The target is RNA 2',3'-cyclic phosphodiesterase from Micrococcales: MRLFAAIRPPAPVLAHLGAATTALRLGAGAPLRWVPVEQQHVTVAFFGELPDGAASDLQDPLARLVAGFAPLELRLRGAGEFAGRSLWVGVADGGTADGGAGGGGAATGAHARADDLARLLALMAAADDLPDAQVRERRRAHLSVARHSRRAADVDLGGLARVLSVYSGPAWVADSVELVSSRLGAGPGGGPLHEVIDTYPLRGYDA

The starting antibody Fv, numbered sequentially along each chain, is: VH: EVQLVESGGGLVKPGGSLKLSCAASGFTQSDYHQSWVRQTPEKRLELVAHISGLGGRTYYPDTVKGRFTISRDNAKNTLYLQMSSLKSEDTAMYYCTRGKWLYYYFDYWGQGTTLTVSS VL: DIVMTQSHKFMSTSVGDRVSITCKASQDVGKYVAWYQQRPGQSPKLLIYSASNRFTGVPDRFTGSGSGTDFTFTISSVQAEDLAVYYCQQYNSKPFTFGGGTKLEIK

In silico complex, binder last:
Amino acid sequence: MRLFAAIRPPAPVLAHLGAATTALRLGAGAPLRWVPVEQQHVTVAFFGELPDGAASDLQDPLARLVAGFAPLELRLRGAGEFAGRSLWVGVADGGTADGGAGGGGAATGAHARADDLARLLALMAAADDLPDAQVRERRRAHLSVARHSRRAADVDLGGLARVLSVYSGPAWVADSVELVSSRLGAGPGGGPLHEVIDTYPLRGYDA
Amino acid sequence: EVQLVESGGGLVKPGGSLKLSCAASGFTQSDYHQSWVRQTPEKRLELVAHISGLGGRTYYPDTVKGRFTISRDNAKNTLYLQMSSLKSEDTAMYYCTRGKWLYYYFDYWGQGTTLTVSS
Amino acid sequence: DIVMTQSHKFMSTSVGDRVSITCKASQDVGKYVAWYQQRPGQSPKLLIYSASNRFTGVPDRFTGSGSGTDFTFTISSVQAEDLAVYYCQQYNSKPFTFGGGTKLEIK
């Protein structure tokens, strides 16, 4: 089975993103393979192909690792593409000061930790240090929204990423990490089938 | 260099108990799973106990579950197999093994230690 | 339990010949099969993992192939020191199980 650990944004956050991508899905991006909402996630670690028995042996190390981090206030913000292969939206601090608030920022300025994106990147780096985890060349927190396909050969992914570059979604609190299995070709439309194997709370045992 | 050296085998009467040891060197134990694999007189290979790398989760097949206990002392680099309620069918060569965490092939094997259960 | 079946308990060959040993799993194990060599009086030694990957220091004459339920281990040019019993093992699902072994005899 293919295994990865991920944070799943809640339905209101994903619906907000879905509304922002509607024109692209119906227009210039229609040939792309758009990621179903139930499969949209922020990858924390990728383990790749492992024996089916490996999932149970990952549980205790993952739970211990994840429990060392406090809940994270995050938002989806900005966009990019990976070398003509996929279109993605970025992740930012949920508590980034609304710089446009002009010095008011009353209720918003106190609700989030300033470095929660940095803490997410630290969680991703710690997860990459697990034995047999696949180390990523780039630790960019992102959520993939569409993938290239043969029918999308003429789609300008860079242009679509520029349209989405101004996207800024609502904040949410990530309070858990999921272990997910992926079976290629077993899902809707011949895509991957994702199944949540286990869920690990972010408890904040780090002092 | 990786080395695995078993000890503690011998002759035991049915219903008896015995503890096997495996001295490990040349690797960090928590990065690897370790197991006891036995070879019967008929030359069949059979996993009898497994301990995961990081996390230390254990596994036993039904044939030995409740009678055998695998444990590991990482400070001493030693793997143990505590066996109780021994039966004549437990007669075998017992190998200490290791493998890459999350992959359950056995890349190194000790020389083995013999257990004979006989009246 | 996944049963690993090696249909031949014995195979005779000559130095320089190509020999293939088969192993069948009772259910799909993906690529998660290993092959071991046990020479007389020695402990088993890993040769192949993930169906086709040679372990460190294993000579090029040893190869493996297959996926799912059907697996093959091949020695491209048999040497005298290849007199041994060869075991397959699945490591996809617990309990991890071994084939019954195939003894290679040199004529």
């Amino acid at each position: 089975m293919r295994l990865f650990a991920a944070i799943r944004p809640p339905a209101p956050v994903l619906a907000h993103l879905g509304a922002a991508t509607t024109a692209l899905r119906l227009g210039a991006g229609a040939p792309l393979r758009w990621v179903p909402v139930e499969q949209q996630h922020v990858t924390v670690a990728f383990f790749g192909e492992l024996p089916d028995g490996a999932a149970s042996d990952l549980q205790d190390p993952l739970a211990r690792l994840v429990a060392g981090f406090a809940p994270l206030e995050l938002r989806l913000r900005g966009a990019g593409e990976f070398a003509g292969r996929s279109l993605w939206v970025g992740v930012a601090d949920g508590g980034t000061a609304d710089g446009g608030a002009g010095g008011g920022g009353a209720a918003t300025g106190a609700h989030a930790r300033a470095d929660d994106l940095a803490r997410l990147l630290a969680l991703m780096a710690a997860a990459d240090d697990l034995p047999d985890a696949q180390v990523r060349e780039r630790r960019r927190a992102h959520l993939s929204v569409a993938r290239h396909s043969r029918r999308a050969a003429d789609v300008d992914l860079g242009g679509l990423a520029r349209v989405l570059s101004v996207y800024s979604g609502p904040a949410w609190v990530a309070d858990s990490v999921e272990l997910v299995s992926s079976r290629l070709g077993a899902g809707p439309g011949g895509g991957p089938l994702h199944e949540v194997i286990d869920t690990y709370p972010l408890r904040g045992y780090d002092a | 260099e990786v080395q695995l050296v078993e000890s503690g085998g011998g002759l035991v009467k049915p219903g008896g108990s015995l503890k096997l040891s495996c001295a490990a060197s040349g690797f960090t134990q928590s990065d690897y799973h370790q197991s006891w694999v036995r070879q019967t007189p008929e030359k069949r290979l059979e996993l009898v106990a497994h301990i995961s790398g990081l996390g230390g989760r254990t596994y036993y097949p039904d044939t030995v579950k409740g009678r055998f206990t695998i444990s590991r002392d990482n400070a001493k680099n030693t793997l143990y197999l505590q066996m109780s309620s021994l039966k004549s069918e437990d007669t075998a060569m017992y190998y200490c093994t290791r493998g890459k965490w999350l992959y359950y092939y056995f890349d190194y094997w000790g020389q083995g230690t013999t257990l004979t259960v006989s009246s | 339990d996944i049963v690993m079946t090696q249909s031949h308990k014995f195979m005779s060959t000559s130095v320089g010949d190509r020999v293939s040993i088969t192993c069948k799993a009772s259910q799909d194990v993906g690529k998660y099969v290993a092959w071991y060599q046990q020479r007389p009086g020695q402990s088993p030694k890993l040769l192949i993992y993930s169906a086709s990957n040679r372990f460190t220091g294993v000579p090029d004459r040893f190869t493996g192939s297959g996926s799912g339920t059907d697996f093959t281990f091949t020695i491209s040019s048999v040497q005298a020191e290849d007199l041994a019993v060869y075991y397959c093992q699945q490591y996809n699902s617990k309990p991890f199980t071994f084939g019954g072994g195939t003894k290679l005899e040199i004529k």

All structures and effects here come from computational predictions, and none has been measured.

What happens when heavy CDR-H3 takes Leu102Ile, Tyr103Ser and Tyr104Trp together? The modelled interface deteriorates sharply, and the antibody no longer settles into a reliable position. In the parent, the best design so far, heavy Leu102 lies against target Leu50 and Leu58, while heavy Tyr103 and Tyr104 flank target Pro51 and make hydrogen bonds. Reshaping these neighbours at once probably disrupts a close fit.

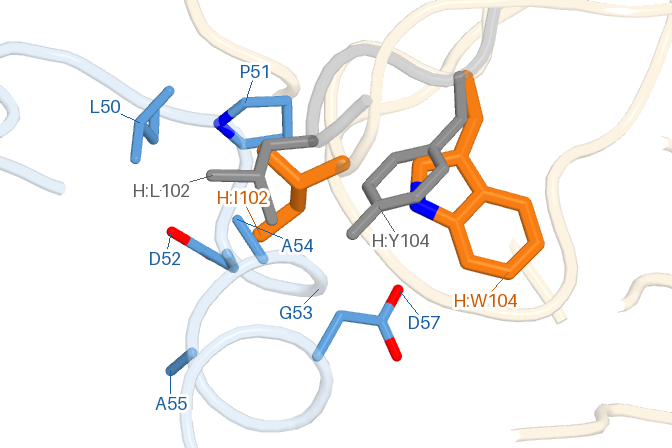
Heavy Leu102Ile and Tyr104Trp overlaid on the parent's pose near target Leu50, Pro51 and Asp57, with old side chains gray, new ones orange and target residues blue. Dashes in these pictures mark polar contacts in a single prediction; a bond that most other predictions lack is treated as absent in the text.

How do heavy Lys100Arg and Trp101Phe fare in the same loop? The modelled interface deteriorates. Arginine keeps the charge but loses the lysine's salt bridge to target Asp132. The smaller ring at heavy 101 still meets target Pro61 and Pro131 but no longer reaches Leu58. Either loss could contribute.

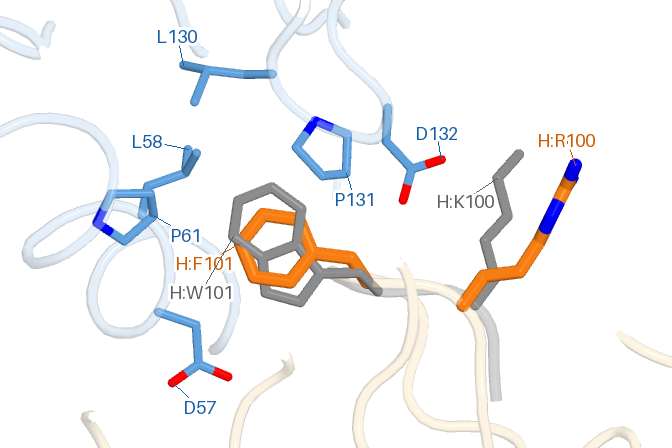
Heavy Trp101Phe and Lys100Arg near target Leu58, Pro61, Pro131 and Asp132.

What if heavy Leu102Ala and Tyr103Ser shorten the middle of CDR-H3? This step brings a large deterioration, with no dependable model of the complex. Alanine and serine are probably too small to cover the nonpolar patch around target Leu50, Pro51 and Leu58.

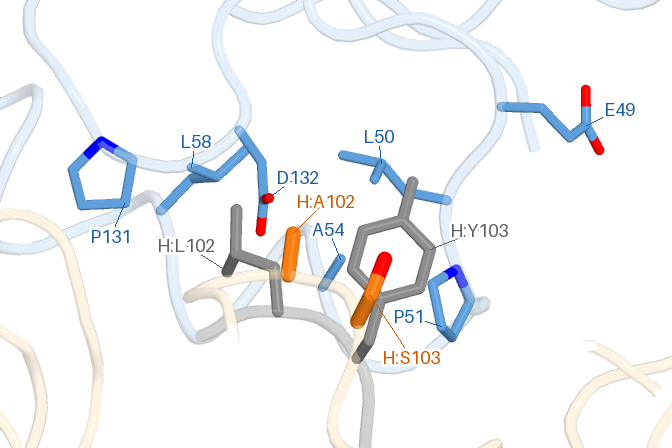
Heavy Leu102Ala and Tyr103Ser beside target Leu50, Pro51 and Leu58.

What comes of heavy Leu102Met and Tyr103Gln, with light Lys94Pro in CDR-L3? Together they make the modelled interface deteriorate. Methionine preserves the leucine's contacts, but glutamine only grazes the surface the tyrosine covered. Proline removes the salt bridge from light 94 to target Asp57, and the heavy chain's salt bridges to target Asp60 and Asp132 also disappear.

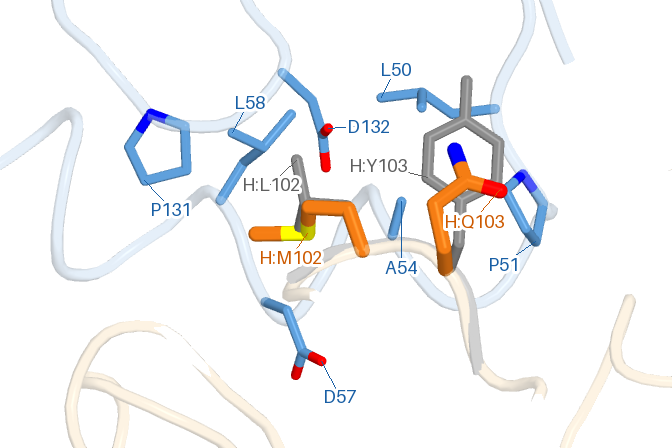
Heavy Leu102Met and Tyr103Gln near target Leu50, Pro51, Leu58 and Asp132.

How does the complex respond to heavy Asp31Leu in CDR-H1 plus heavy Tyr104Phe? The modelled interface deteriorates severely, leaving the antibody's placement uncertain. Heavy Asp31 only brushed target Pro131, whereas heavy Tyr104 hydrogen-bonded to target Asp57 and the Gly53 backbone. The missing hydroxyl is the likelier cause, though this step cannot isolate it.

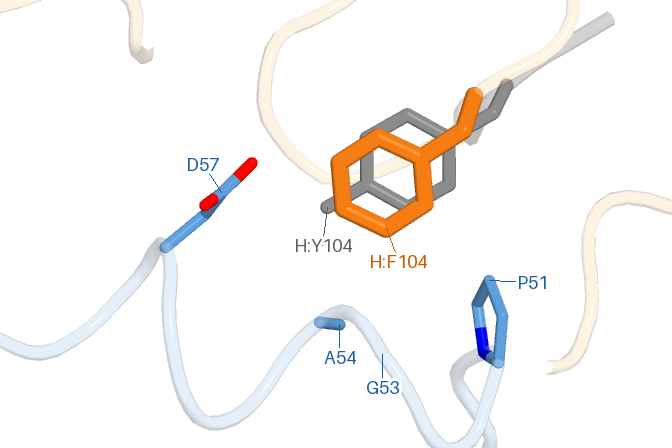
Heavy Tyr104Phe beside target Pro51, Gly53 and Asp57.

What does heavy Gly55Met in CDR-H2 do alongside heavy Trp101Phe? The modelled interface improves, and this design becomes the parent. Glycine hardly reached the target helix, but methionine's long, flexible side chain rests against Asp60, Pro61 and Arg64. Heavy Phe101 contacts target Asp57 and Pro131 and makes a backbone hydrogen bond to Asp132. Heavy Asp31 and Leu54 also settle against target Pro131. The added surface seems to outweigh the loss of heavy Lys100's salt bridge.

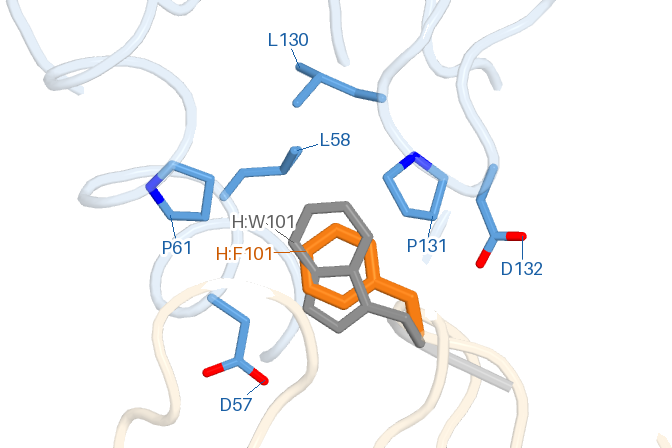
Heavy Trp101Phe near target Asp57, Pro131 and Asp132.

What follows from heavy Asp31Phe with light Tyr32Ala in CDR-L1? The modelled interface deteriorates. The new heavy-chain ring meets target Pro131, as the aspartate already did. Alanine gives up the tyrosine's packing against target Leu50 and Pro51 and its hydrogen bond to the Leu50 backbone, suggesting that light 32 needs bulk.

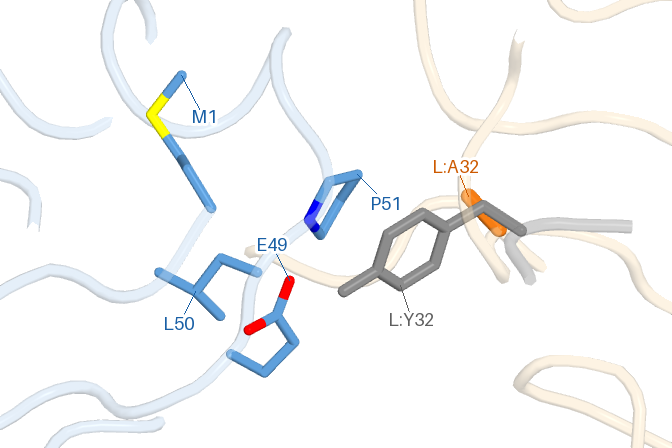
Light Tyr32Ala beside target Glu49, Leu50 and Pro51.

Where do heavy Arg57Asn, heavy Phe101Lys and light Asn92Arg lead? They cause a steep deterioration, and no trustworthy arrangement emerges. Heavy 57 loses the charge that paired with target Asp60, and heavy 101 puts a charge beside nonpolar target Pro131. Arginine may also crowd the hydrogen bonds light Asn92 made with target Asp52 and Gly53. Their separate effects remain unknown.

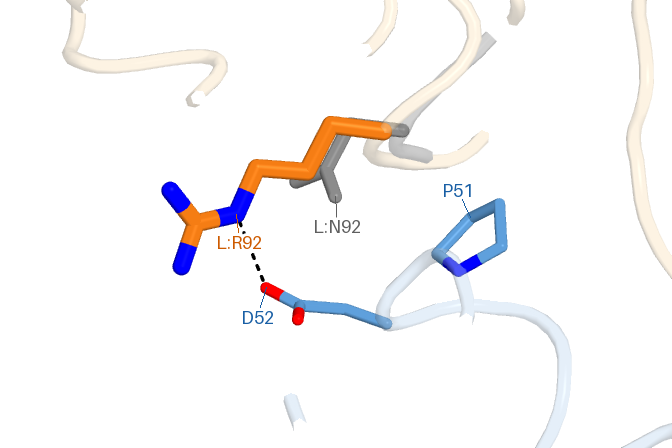
Light Asn92Arg near target Pro51 and Asp52.

What about heavy Leu54Val in CDR-H2 with light Asn92His? Again the modelled interface deteriorates. Valine still contacts target Pro61 and Pro131, though perhaps less snugly. Histidine retains most of the asparagine's interactions but drops a hydrogen bond to the target Asp52 backbone, where a compact amide may fit better.

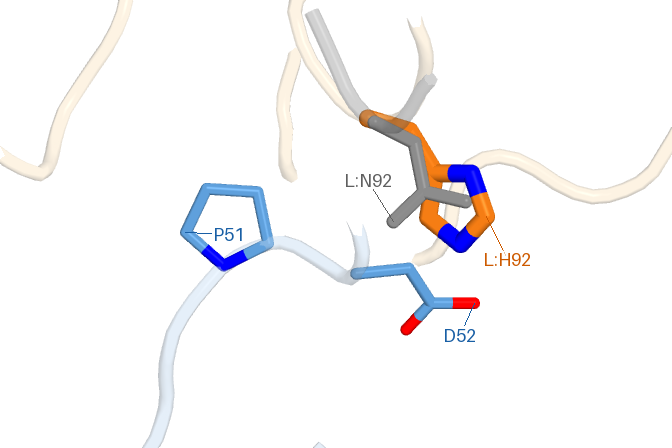
Light Asn92His near target Pro51 and Asp52.

What results from pairing heavy Lys100Arg with light Tyr32Phe? The modelled interface improves, and both mutations carry forward. Arginine restores the salt bridge to target Asp132, which lysine now scarcely reached. It made no such bridge in the second step, so its surroundings apparently matter. Phenylalanine gives up a hydrogen bond but lies across target Glu49, Leu50 and Pro51, suggesting that the ring matters more than the hydroxyl.

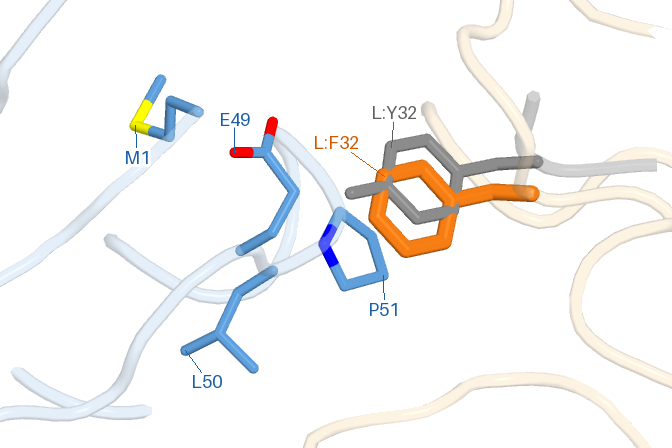
Light Tyr32Phe beside target Glu49, Leu50 and Pro51.

How does exchanging rings through heavy Phe101Tyr, heavy Tyr103His and light Phe32Trp turn out? The result is a deterioration of the modelled interface. Tryptophan keeps the same partners, and heavy Tyr101 trades a hydrogen bond with target Asp132 for one with the Asp57 backbone. Histidine retains target Leu50 but lets go of Glu49, Pro51 and Asp132. A new salt bridge between light Lys31 and target Glu49 apparently cannot compensate.

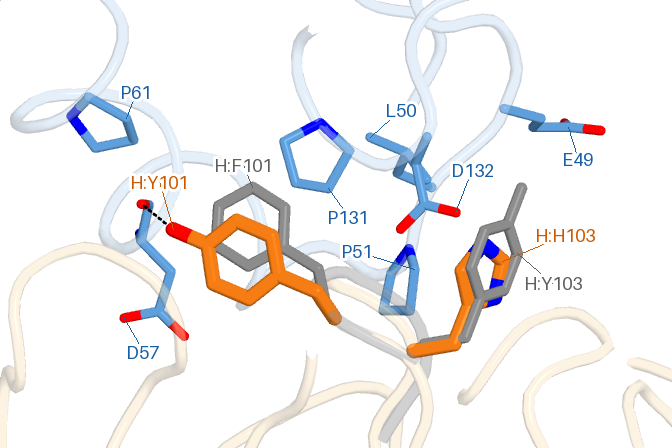
Heavy Phe101Tyr and Tyr103His near target Leu50, Pro51, Asp57 and Asp132.

What is the effect of heavy Arg100Thr, heavy Tyr103Asn and light Tyr91Gly in CDR-L3? The modelled interface is essentially unchanged, and the parent stays. The salt bridge to target Asp132 and the hydrogen bond to Glu49 vanish, as does both tyrosines' packing against Pro51. Heavy Phe101 gains contact with target Pro61, but the contacts do not explain why these losses cost so little.

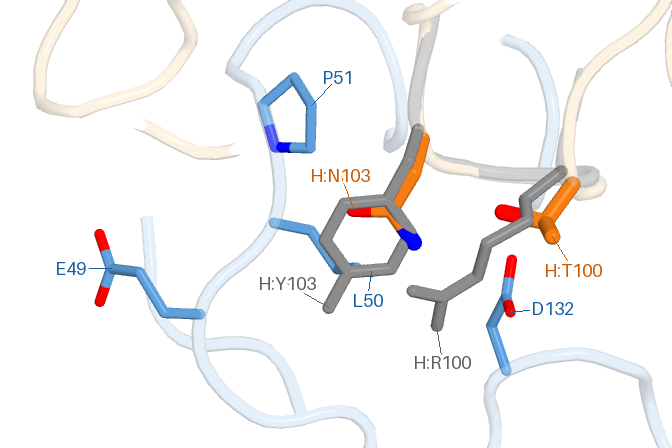
Heavy Tyr103Asn and Arg100Thr near target Glu49, Pro51 and Asp132.

What do heavy Phe101Leu and light Tyr91Phe bring? With this pair the modelled interface deteriorates. Light 91 still meets target Pro51. Leucine keeps target Pro131 but loses the backbone hydrogen bond to Asp132. Nearby contacts shift, including heavy Met55 leaving target Pro61, so the ring at heavy 101 may help position its neighbours.

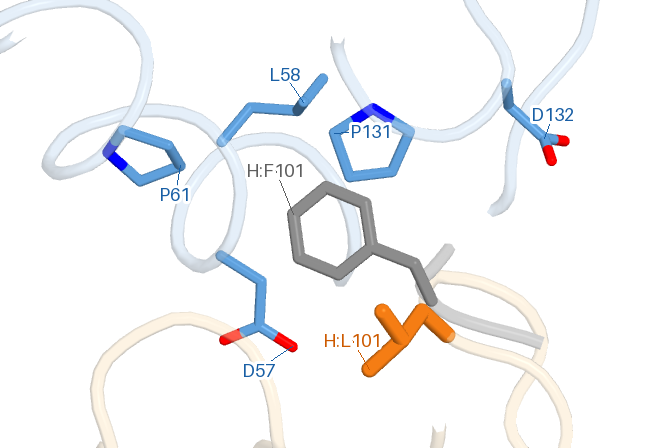
Heavy Phe101Leu near target Pro61, Pro131 and Asp132.

What happens with heavy Asp31Arg, heavy Arg57Lys and light Ser93Val in CDR-L3? The modelled interface improves, giving a new parent. Heavy Arg31 keeps contact with target Pro131 and adds a hydrogen bond to the Asp129 backbone; its positive charge plausibly suits this acidic stretch. Heavy Lys57 loses the arginine's hold on target Ser56, and light Val93 just skims target Asp52 and Gly53. Heavy Arg31 is the likeliest contributor, though it is never tested alone.

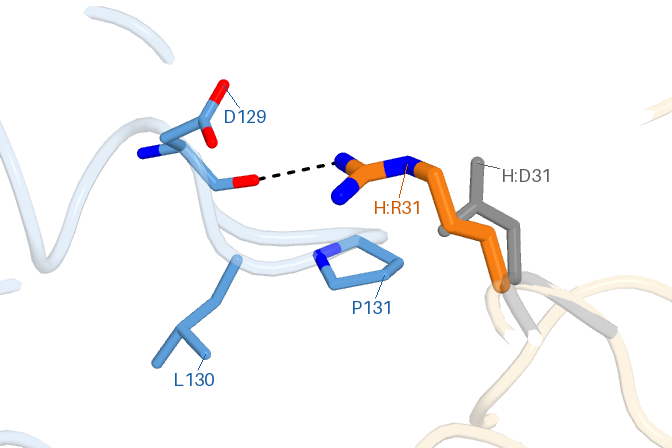
Heavy Asp31Arg beside target Asp129, Leu130 and Pro131.

How do heavy Gln34Met in CDR-H1, heavy Tyr103Gln and light Lys31Ile in CDR-L1 play out? The modelled interface deteriorates. Neither heavy 34 nor light 31 holds a lasting target contact before or after. Heavy Gln103 preserves the hydrogen bond to the target Glu49 backbone but loses the ring's packing against Leu50, Pro51 and Asp132, the most visible explanation.

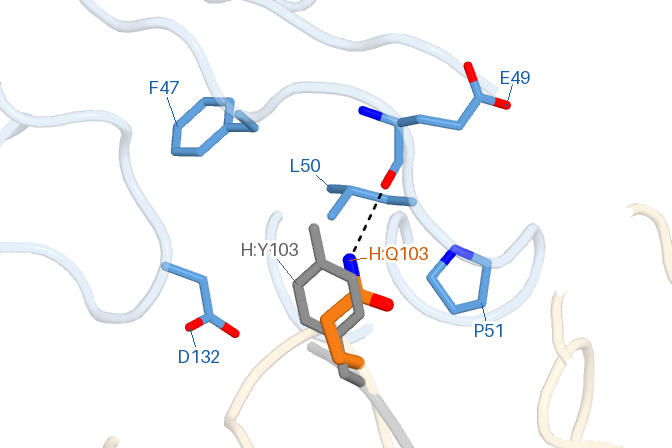
Heavy Tyr103Gln near target Glu49, Leu50, Pro51 and Asp132.

The best design carries heavy Asp31Arg, Gly55Met, Arg57Lys, Lys100Arg and Trp101Phe, with light Tyr32Phe and Ser93Val. Its interface is confidently modelled and greatly improved over the start: VH: EVQLVESGGGLVKPGGSLKLSCAASGFTQSRYHQSWVRQTPEKRLELVAHISGLMGKTYYPDTVKGRFTISRDNAKNTLYLQMSSLKSEDTAMYYCTRGRFLYYYFDYWGQGTTLTVSS VL: DIVMTQSHKFMSTSVGDRVSITCKASQDVGKFVAWYQQRPGQSPKLLIYSASNRFTGVPDRFTGSGSGTDFTFTISSVQAEDLAVYYCQQYNVKPFTFGGGTKLEIK

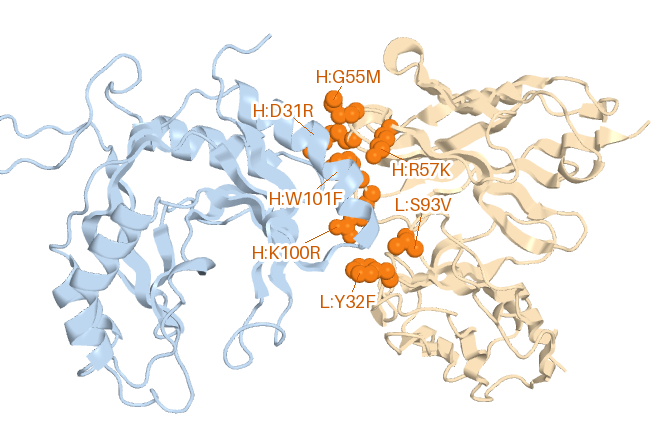
The final complex, with the target pale blue, the antibody pale orange and side chains that differ from the start as orange spheres.

The predictions favor nonpolar cover over target Leu50, Pro51, Leu58, Pro61 and Pro131. Heavy Leu102, Tyr103 and Tyr104 form the centre, flanked by phenylalanines at heavy 101 and light 32 and by heavy Leu54 and Met55. They also favor partners for the target's acidic residues: heavy Arg31 for the Asp129 backbone, heavy Arg100 for Asp132, light Asn92 for Asp52, and heavy Tyr104 and light Lys94 for Asp57.

The models argue against shrinking heavy 102 or light 32, removing the ring at heavy 101, or replacing heavy Tyr104 or light Asn92. Replacing heavy Tyr103 never accompanies an improvement, although one combination tolerates asparagine. Since every step combines mutations, these preferences remain inferences.